# A minibinder on the strands and loops of RNA polymerase subunit G

The surface covered by this binder, on DNA-directed RNA polymerase subunit G from Thermoprotei, comprised a group of β-strands, their neighboring loops and a short helix. It offered an exposed strand edge, hydrophobic patches and scattered charges. All structures and outcomes here are model predictions, and experiments might show something different.

Target sequence: MMKRFNCTVKNVEKHVLPRLFKVTCEVSGGGSLIFEFHEDLELSYSINESLTVTLADEKIQPGSNVDYCGKAFLYKVIDQEKEKIYLFSMGGYIFRFSLPSNIDELKVAESYYICVSKQQ

Starting binder, 69 residues: GELVRVRSPFAPYEKYFEPFLRHPGDVEPVIALARADGNPALERLAEQESPDDFAARYDFLDAEVYVRR

In silico complex, binder last:
């Protein structure tokens, strides 16, 4: 399984923990993604920037435009009226996908791979 | 540049997560410890996050996170 999400950065804000940041994105076609990074990762995201986020059940071969990857543990799924929320921990960084439809292949308490790329 | 494995930024906070993992769903010992240590950011985090979100941060022990350098 491999899913690609085309995202637009809508906000970048400081987290409660020092030097940690939250990035809020709109997902093309519906939904949203919120993910985290720490200042020490030396990543930079700007409002209106286009990203591709890849979610897979196998390790992702990173292209030259991939700048942030990891192994992500799916720890919770929340069913809401119009969306399904998938919560991953990637080494303690939380990735929150809010999607209008299911990803049937995803199982709670299993590990996946997430990569964030900038669109060129 | 190449993808380089990085250390988790949560590793220095390990002692605050261990009591919670022994008693899941009970953040009060974490808040008390953070308050006693004078760590208001961690105190606020434990107060604001759901227990599941807070527990999920403990994944830092087996962290596989990579960034391009």
């Amino acid at each position: 399984m491999m899913k690609r999400f085309n995202c637009t950065v809508k906000n970048v804000e400081k987290h409660v923990l020092p030097r940690l940041f939250k990035v809020t994105c709109e997902v093309s076609g519906g939904g949203s993604l919120i993910f985290e990074f720490h200042e020490d990762l030396e990543l930079s995201y700007s409002i209106n920037e286009s990203l591709t986020v890849t979610l897979a059940d196998e390790k992702i071969q990173p292209g030259s435009n991939v700048d942030y990857c990891g192994k992500a543990f799916l720890y919770k799924v929340i069913d809401q009226e119009k969306e399904k929320i998938y919560l991953f921990s990637m080494g303690g960084y939380i990735f929150r996908f809010s999607l209008p439809s299911n990803i049937d292949e995803l199982k709670v308490a299993e590990s996946y791979y997430i990569c964030v790329s900038k669109q060129q | 540049g190449e993808l380089v494995r990085v250390r988790s930024p949560f590793a220095p906070y390990e002692k605050y997560f261990e009591p919670f993992l022994r008693h899941p769903g009970d953040v009060e010992p974490v808040i008390a410890l953070a308050r006693a240590d004078g760590n208001p950011a961690l105190e606020r985090l434990a107060e604001q996050e759901s227990p599941d979100d807070f527990a999920a941060r403990y994944d830092f022990l087996d962290a596989e996170v990579y960034v391009r350098r």

In the starting model, the binder's second strand paired with the target's backbone at Asp67, Cys69 and Lys71. Its first and third helices met the target around Leu17, and its fourth lay across Tyr75 and Ile94. Each mutant was compared with the parent, meaning the best design so far.

## The periphery and the central contacts

The first swap, P40E, replaced a proline in the binder's third helix that had no steady contact with the target. Predicted affinity stayed about the same. Glu40 found no partner either, and although the binder's Arg68 stopped packing against target Asp67, the change appeared to matter little. The starting design remained the parent.

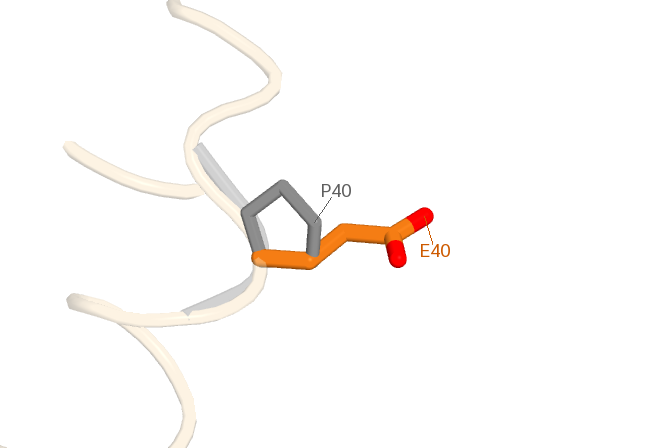
P40E, with no target residue near enough to draw; close-ups show the old side chain in gray, the new in orange and target residues in blue. In every panel, a dashed line is a polar contact in that particular model; only those that persist from model to model count as bonds in the text.

R57K+E64M+V65F altered three interface positions. The binder's Arg57 had formed a salt bridge with target Glu36, hydrogen-bonded to His15 and the Gly92 backbone, and rested on Ile94. Its Glu64 had lain against target Lys71, pairing backbones with it, and its Val65 against Tyr68, Met90 and Tyr93. Modelled affinity was severely compromised, and the mutant was dropped. It could not be placed reliably on the target. Lysine cannot reproduce arginine's spread of hydrogen bonds, and phenylalanine may have overfilled the valine site, but no single swap could be blamed.

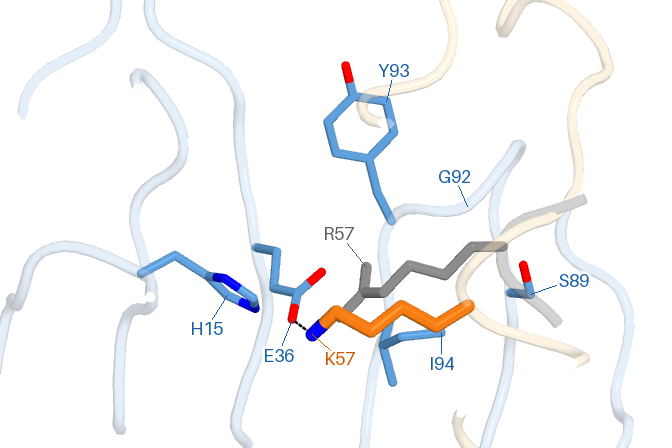
R57K beside target His15, Glu36, Gly92 and Ile94.

F10Y added a hydroxyl to a ring in the binder's first helix that had touched target Leu17, Leu20 and Gly92. The mutant behaved in the model much like the parent, which was retained. Tyr10 kept both leucines, reached His38 and hydrogen-bonded to the Pro18 backbone. However, the binder's Pro9 left target Tyr93 and its Ala41 left Leu17, so gains and losses may have canceled.

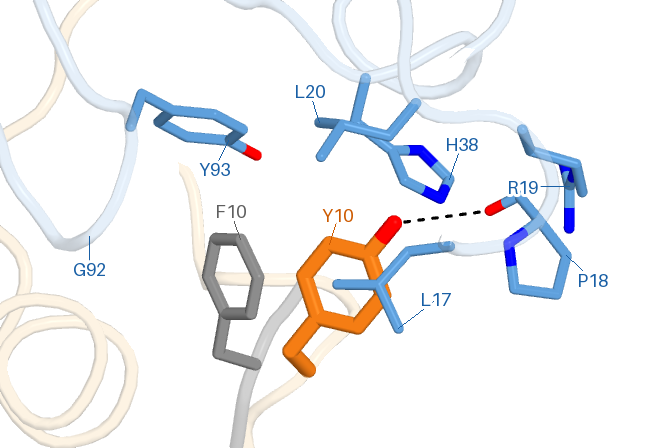
F10Y among target Leu17, Pro18, Leu20, His38 and Gly92.

E2R reversed a charge in the binder's first strand, where Glu2 had no lasting target contact. Against the parent, it likely tied on predicted binding and was not kept. Arg2 also stayed clear of the target, which probably explained the indifference to charge.

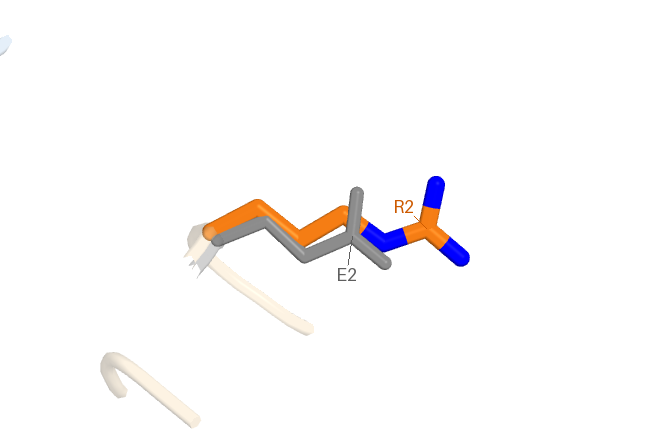
E2R, with no target residue close enough to show.

## The first helix and the paired strand

Y13I replaced a first-helix tyrosine that only grazed target Pro18. With this swap, affinity was expected to decrease, and the parent stood. Ile13 made no steady contact, and the binder's Ala41 lost target Leu17. F10Y had shed that same contact without penalty, so its loss was an incomplete explanation. The large ring may have helped support this face of the binder.

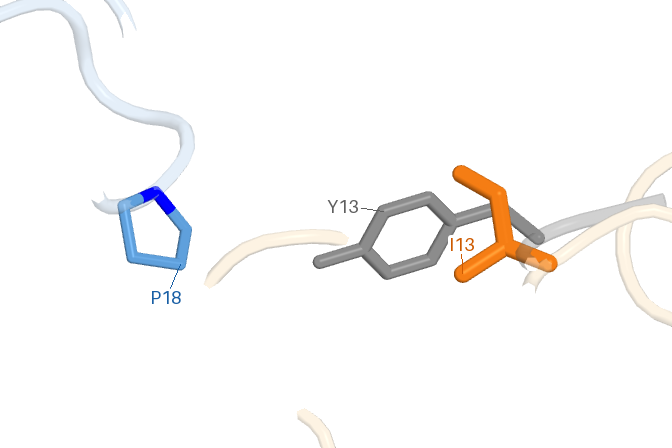
Y13I near target Pro18.

E64W put a bulky ring on the binder's second strand, where Glu64 had packed against target Lys71 and hydrogen-bonded to it through the backbone. Predicted affinity was compromised, so the swap was discarded. Trp64 retained neither interaction. Tryptophan has the same backbone groups as glutamate, which suggested that its side chain had disturbed the strand pairing.

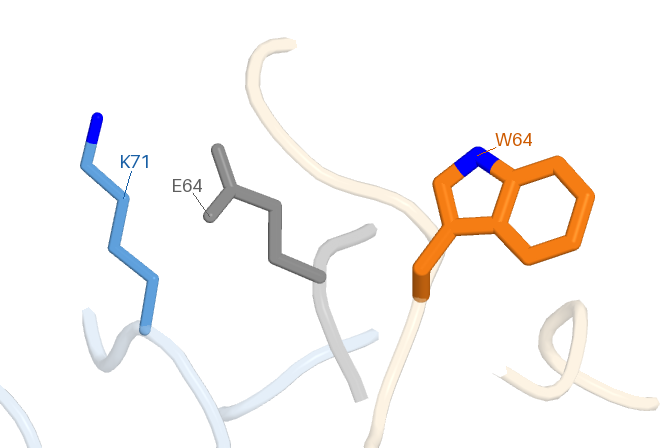
E64W next to target Lys71.

R69V shortened the binder's last residue, which had hydrogen-bonded to the backbone of target Asp40. The mutant was modelled as a binder equivalent to the parent and was not adopted. Val69 had no steady contact, implying that this terminal, probably exposed bond contributed little.

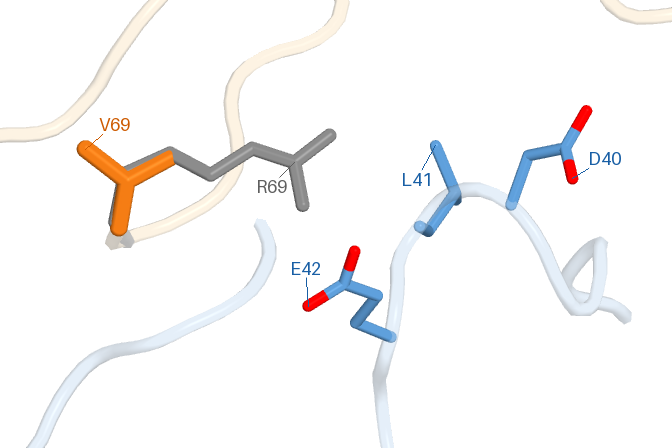
R69V beside target Asp40, Leu41 and Glu42.

P19H replaced a first-helix proline that had no regular contact with the target. It likely won on predicted binding and became the new parent. His19 did not engage the target either, so direct contact could not explain the gain. Proline lacks the amide hydrogen used in helical bonding, and its removal may have let the helix settle more favorably.

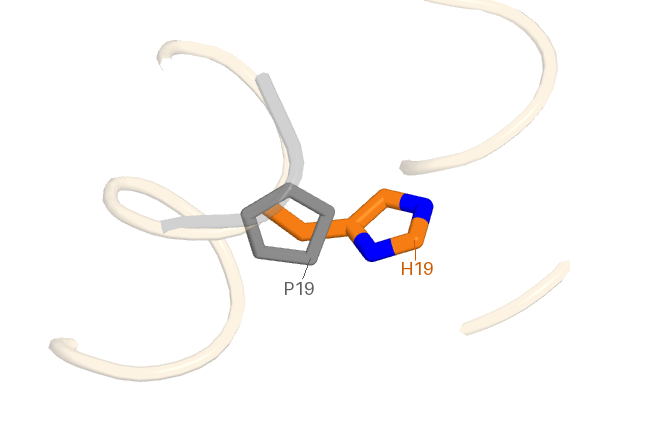
P19H, with no target residue within drawing range.

Y13M+A41P+D59P came next. In the new parent, the binder's Tyr13 rested on target Leu17, its Ala41 on Leu17 and Pro18, and its Asp59 on Gly91, with a hydrogen bond to that residue's backbone. With these swaps, computed affinity fell sharply, and the mutant was rejected. No dependable complex emerged. Two new prolines could have distorted the third and fourth helices, although their effects could not be separated from the loss of Tyr13.

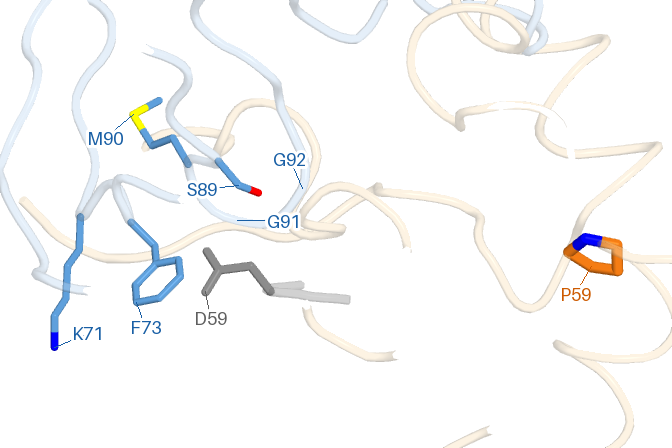
D59P, with the mutant laid onto the earlier design's pose, near target Phe73, Ser89 and Gly91.

P9L+F10Y+Y13H remodelled the first helix. The binder's Pro9 had packed against target His38 and Tyr93, its Phe10 against Leu17, Leu20, Gly92 and Tyr93, and its Tyr13 against Leu17. Predicted affinity was heavily compromised, leaving the parent in place. The model gave no trustworthy binding arrangement. F10Y alone had been tolerated in the starting design, so suspicion fell on the other two swaps or on the combination.

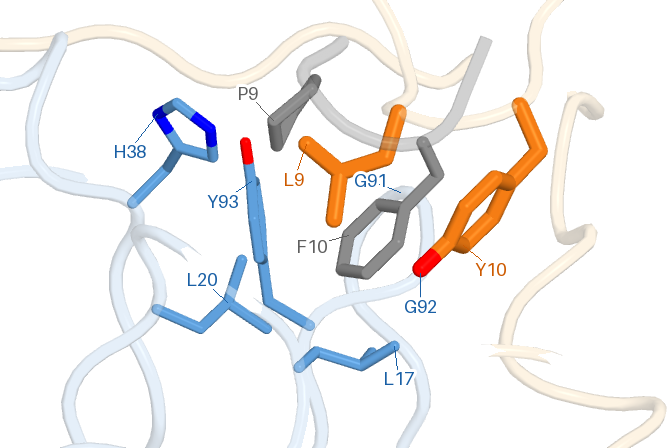
F10Y and P9L facing target Leu17, Leu20, His38 and Tyr93.

## The charged contacts and their surroundings

D52N removed a charge from the binder's fourth helix, where Asp52 had packed against target Tyr75 and Lys76 and formed a salt bridge with the lysine. The mutant behaved as a weaker binder in the prediction and was set aside. Asn52 only brushed the two residues. Because asparagine is nearly the same size as aspartate, the missing negative charge was the probable cause.

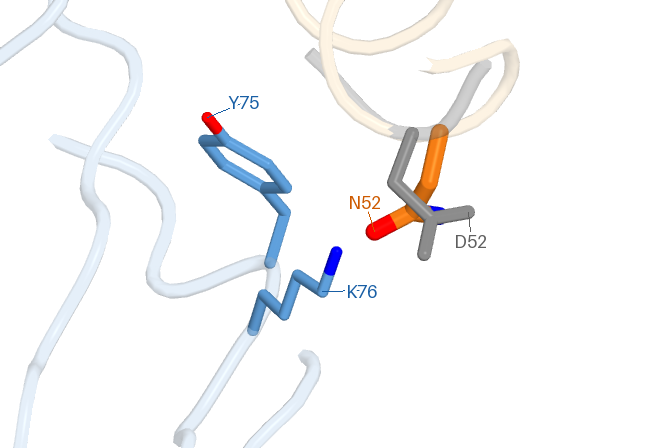
D52N beside target Tyr75 and Lys76.

P24G changed a binder loop residue with no steady target contact. Against the parent, it likely won on modelled binding, and it was carried forward alongside P19H. Gly24 made no contact, and the binder's Asp53 ceased packing on target Tyr75, so the contacts did not account for the improvement. A more flexible loop may have eased strain in the fold.

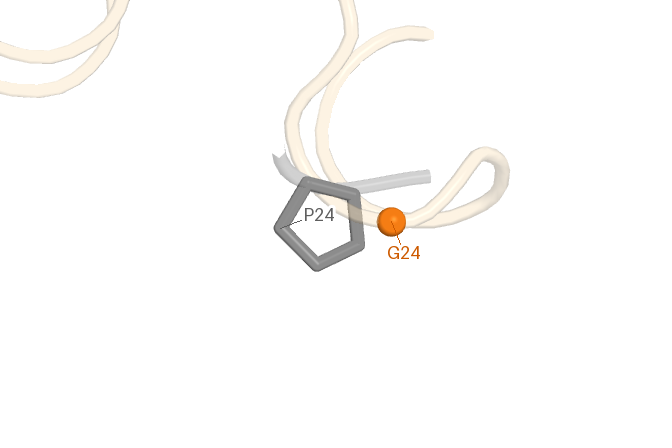
P24G, with no target residue close enough to appear.

F10I+R44E+E64D spanned three regions of the binder. Phe10 had occupied the target's Leu17, Leu20, Gly92 and Tyr93 patch, Arg44 had skimmed target Val16, and Glu64 had paired with target Lys71. Under these swaps, affinity was predicted to decrease, and none was kept. Ile10 lost its contacts, Glu44 packed on Val16, and Asp64 traded the strand pairing for a salt bridge with target Lys59. The binder's Leu3 also left target Pro62, one of several shifts elsewhere. As with E64W, a lost Lys71 pairing accompanied the decline, but the responsible swap remained uncertain.

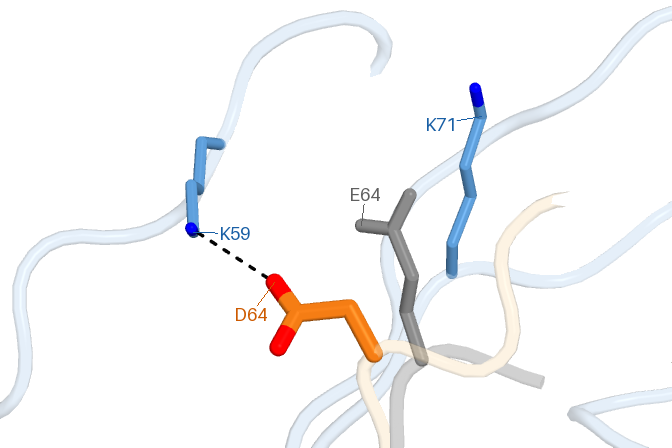
E64D with target Lys59 and Lys71.

E47Q neutralized a third-helix glutamate that had no persistent target contact. Computed affinity was essentially unaltered, and the parent was kept. Gln47 likewise made no contact, so this charge seemed to matter little.

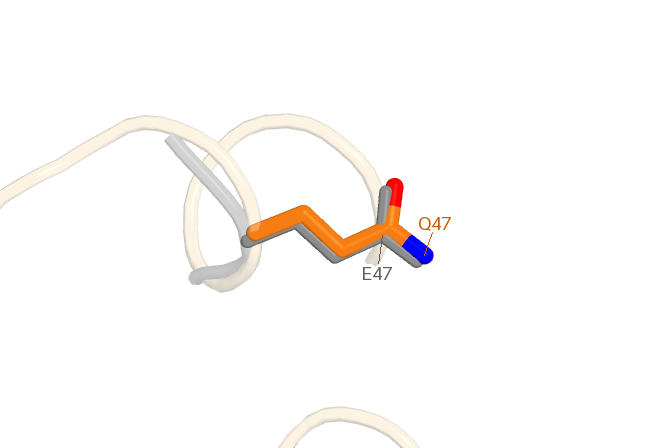
E47Q, with no target residue near enough to include.

## Around the target's glycine pair and Val16

P12Q+L21F+D59Q combined two first-helix swaps with one in the fourth helix. The binder's Pro12 and Leu21 had no steady target contacts, while its Asp59 touched target Gly91 and hydrogen-bonded to its backbone. The mutant was modelled as an improved binder and became the parent. Gln12 and Phe21 stayed off the target. Gln59 gave up the hydrogen bond but packed against Phe73, Ser89 and Gly91, while the binder's Asp52 lost target Tyr75 and its Arg57 lost His15. The longer, neutral glutamine may have suited this partly aromatic surface, though the other two swaps could also have helped through the fold.

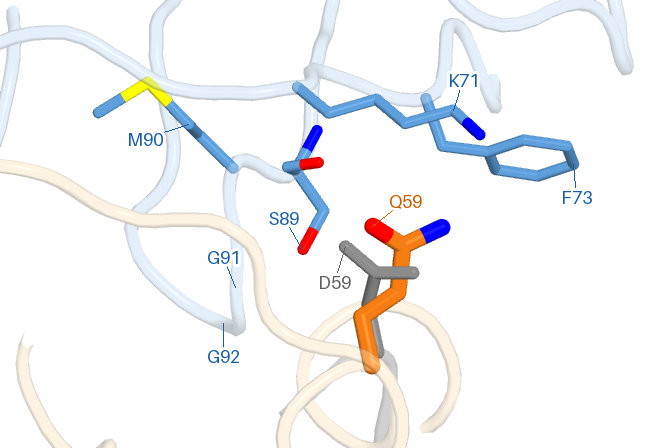
D59Q against target Phe73, Ser89 and Gly91.

F10Q placed a polar side chain where the binder's Phe10 had covered target Leu17, Leu20, Gly92 and Tyr93. It likely tied with the parent on predicted binding, and phenylalanine was retained. Gln10 hydrogen-bonded to the Gly92 backbone, the binder's Arg57 regained target His15, and its Pro9 moved from target Tyr93 to Asp40. Polar contacts may have compensated for the lost packing, so an aromatic ring did not appear essential.

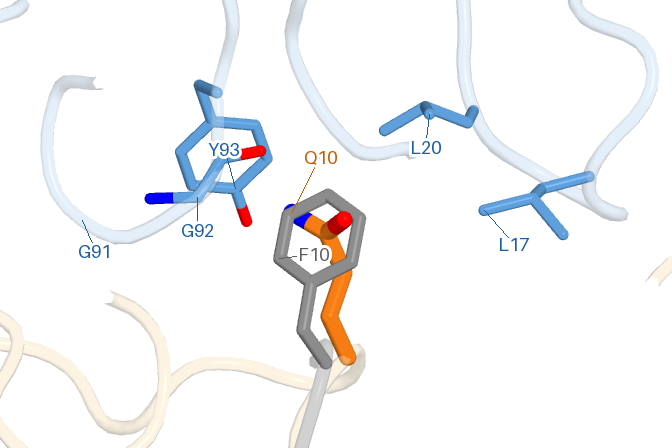
F10Q near target Leu17, Leu20, Gly92 and Tyr93.

Q48E added a charge to the binder's third helix, where Gln48 lay at the fringe of target Val16. With this swap, affinity was expected to stay put, and the parent was unchanged. Glu48 made the same marginal contact, probably too slight for its charge to matter.

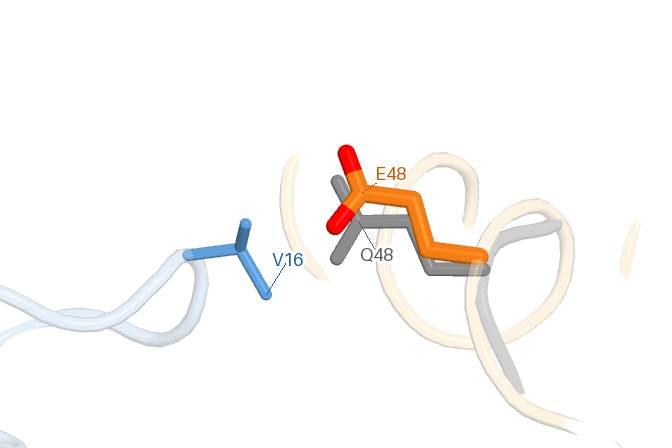
Q48E near target Val16.

## The interface as a whole

The best design carried P12Q+P19H+L21F+P24G+D59Q. It was predicted to bind far better than the starting design, with a confidently modelled interface, although Gln59 was the only new residue in steady contact with the target.

Final binder: GELVRVRSPFAQYEKYFEHFFRHGGDVEPVIALARADGNPALERLAEQESPDDFAARYQFLDAEVYVRR

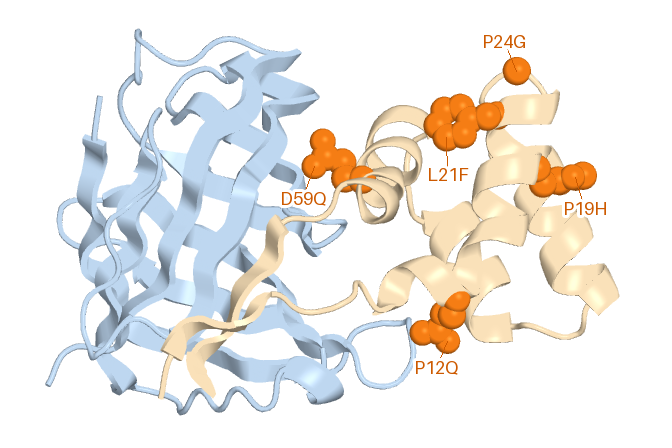
The final complex, with the target in pale blue, the binder in pale orange and side chains that differ from the start as orange spheres.

The predictions favored a binder strand, residues 64 to 68, paired with the target's Asp67, Cys69 and Lys71. Glutamate at binder position 64 preserved that pairing, and Val65 fitted against target Tyr68, Met90 and Tyr93. On the fourth helix, they favored an acidic side chain near target Lys76, a role that had passed from Asp52 to Asp53 in the final model. Arg57 bridged to target Glu36, and Gln59 lay on Phe73, although neither was tested alone.

Around target Leu17 and Leu20, the favored design presented Pro9, Phe10, Tyr13, Ala41 and Leu45. Position 10 also accepted tyrosine or glutamine, whereas every mutant that replaced Tyr13 fared worse. Away from the target, replacing Pro19 or Pro24 helped predicted binding, while swaps at positions 2, 40 and 47 made little difference. The predictions argued against tryptophan at 64, isoleucine at 13 and neutralizing Asp52, and, less certainly, against new prolines in the contacting helices or changing several closely packed interface residues at once.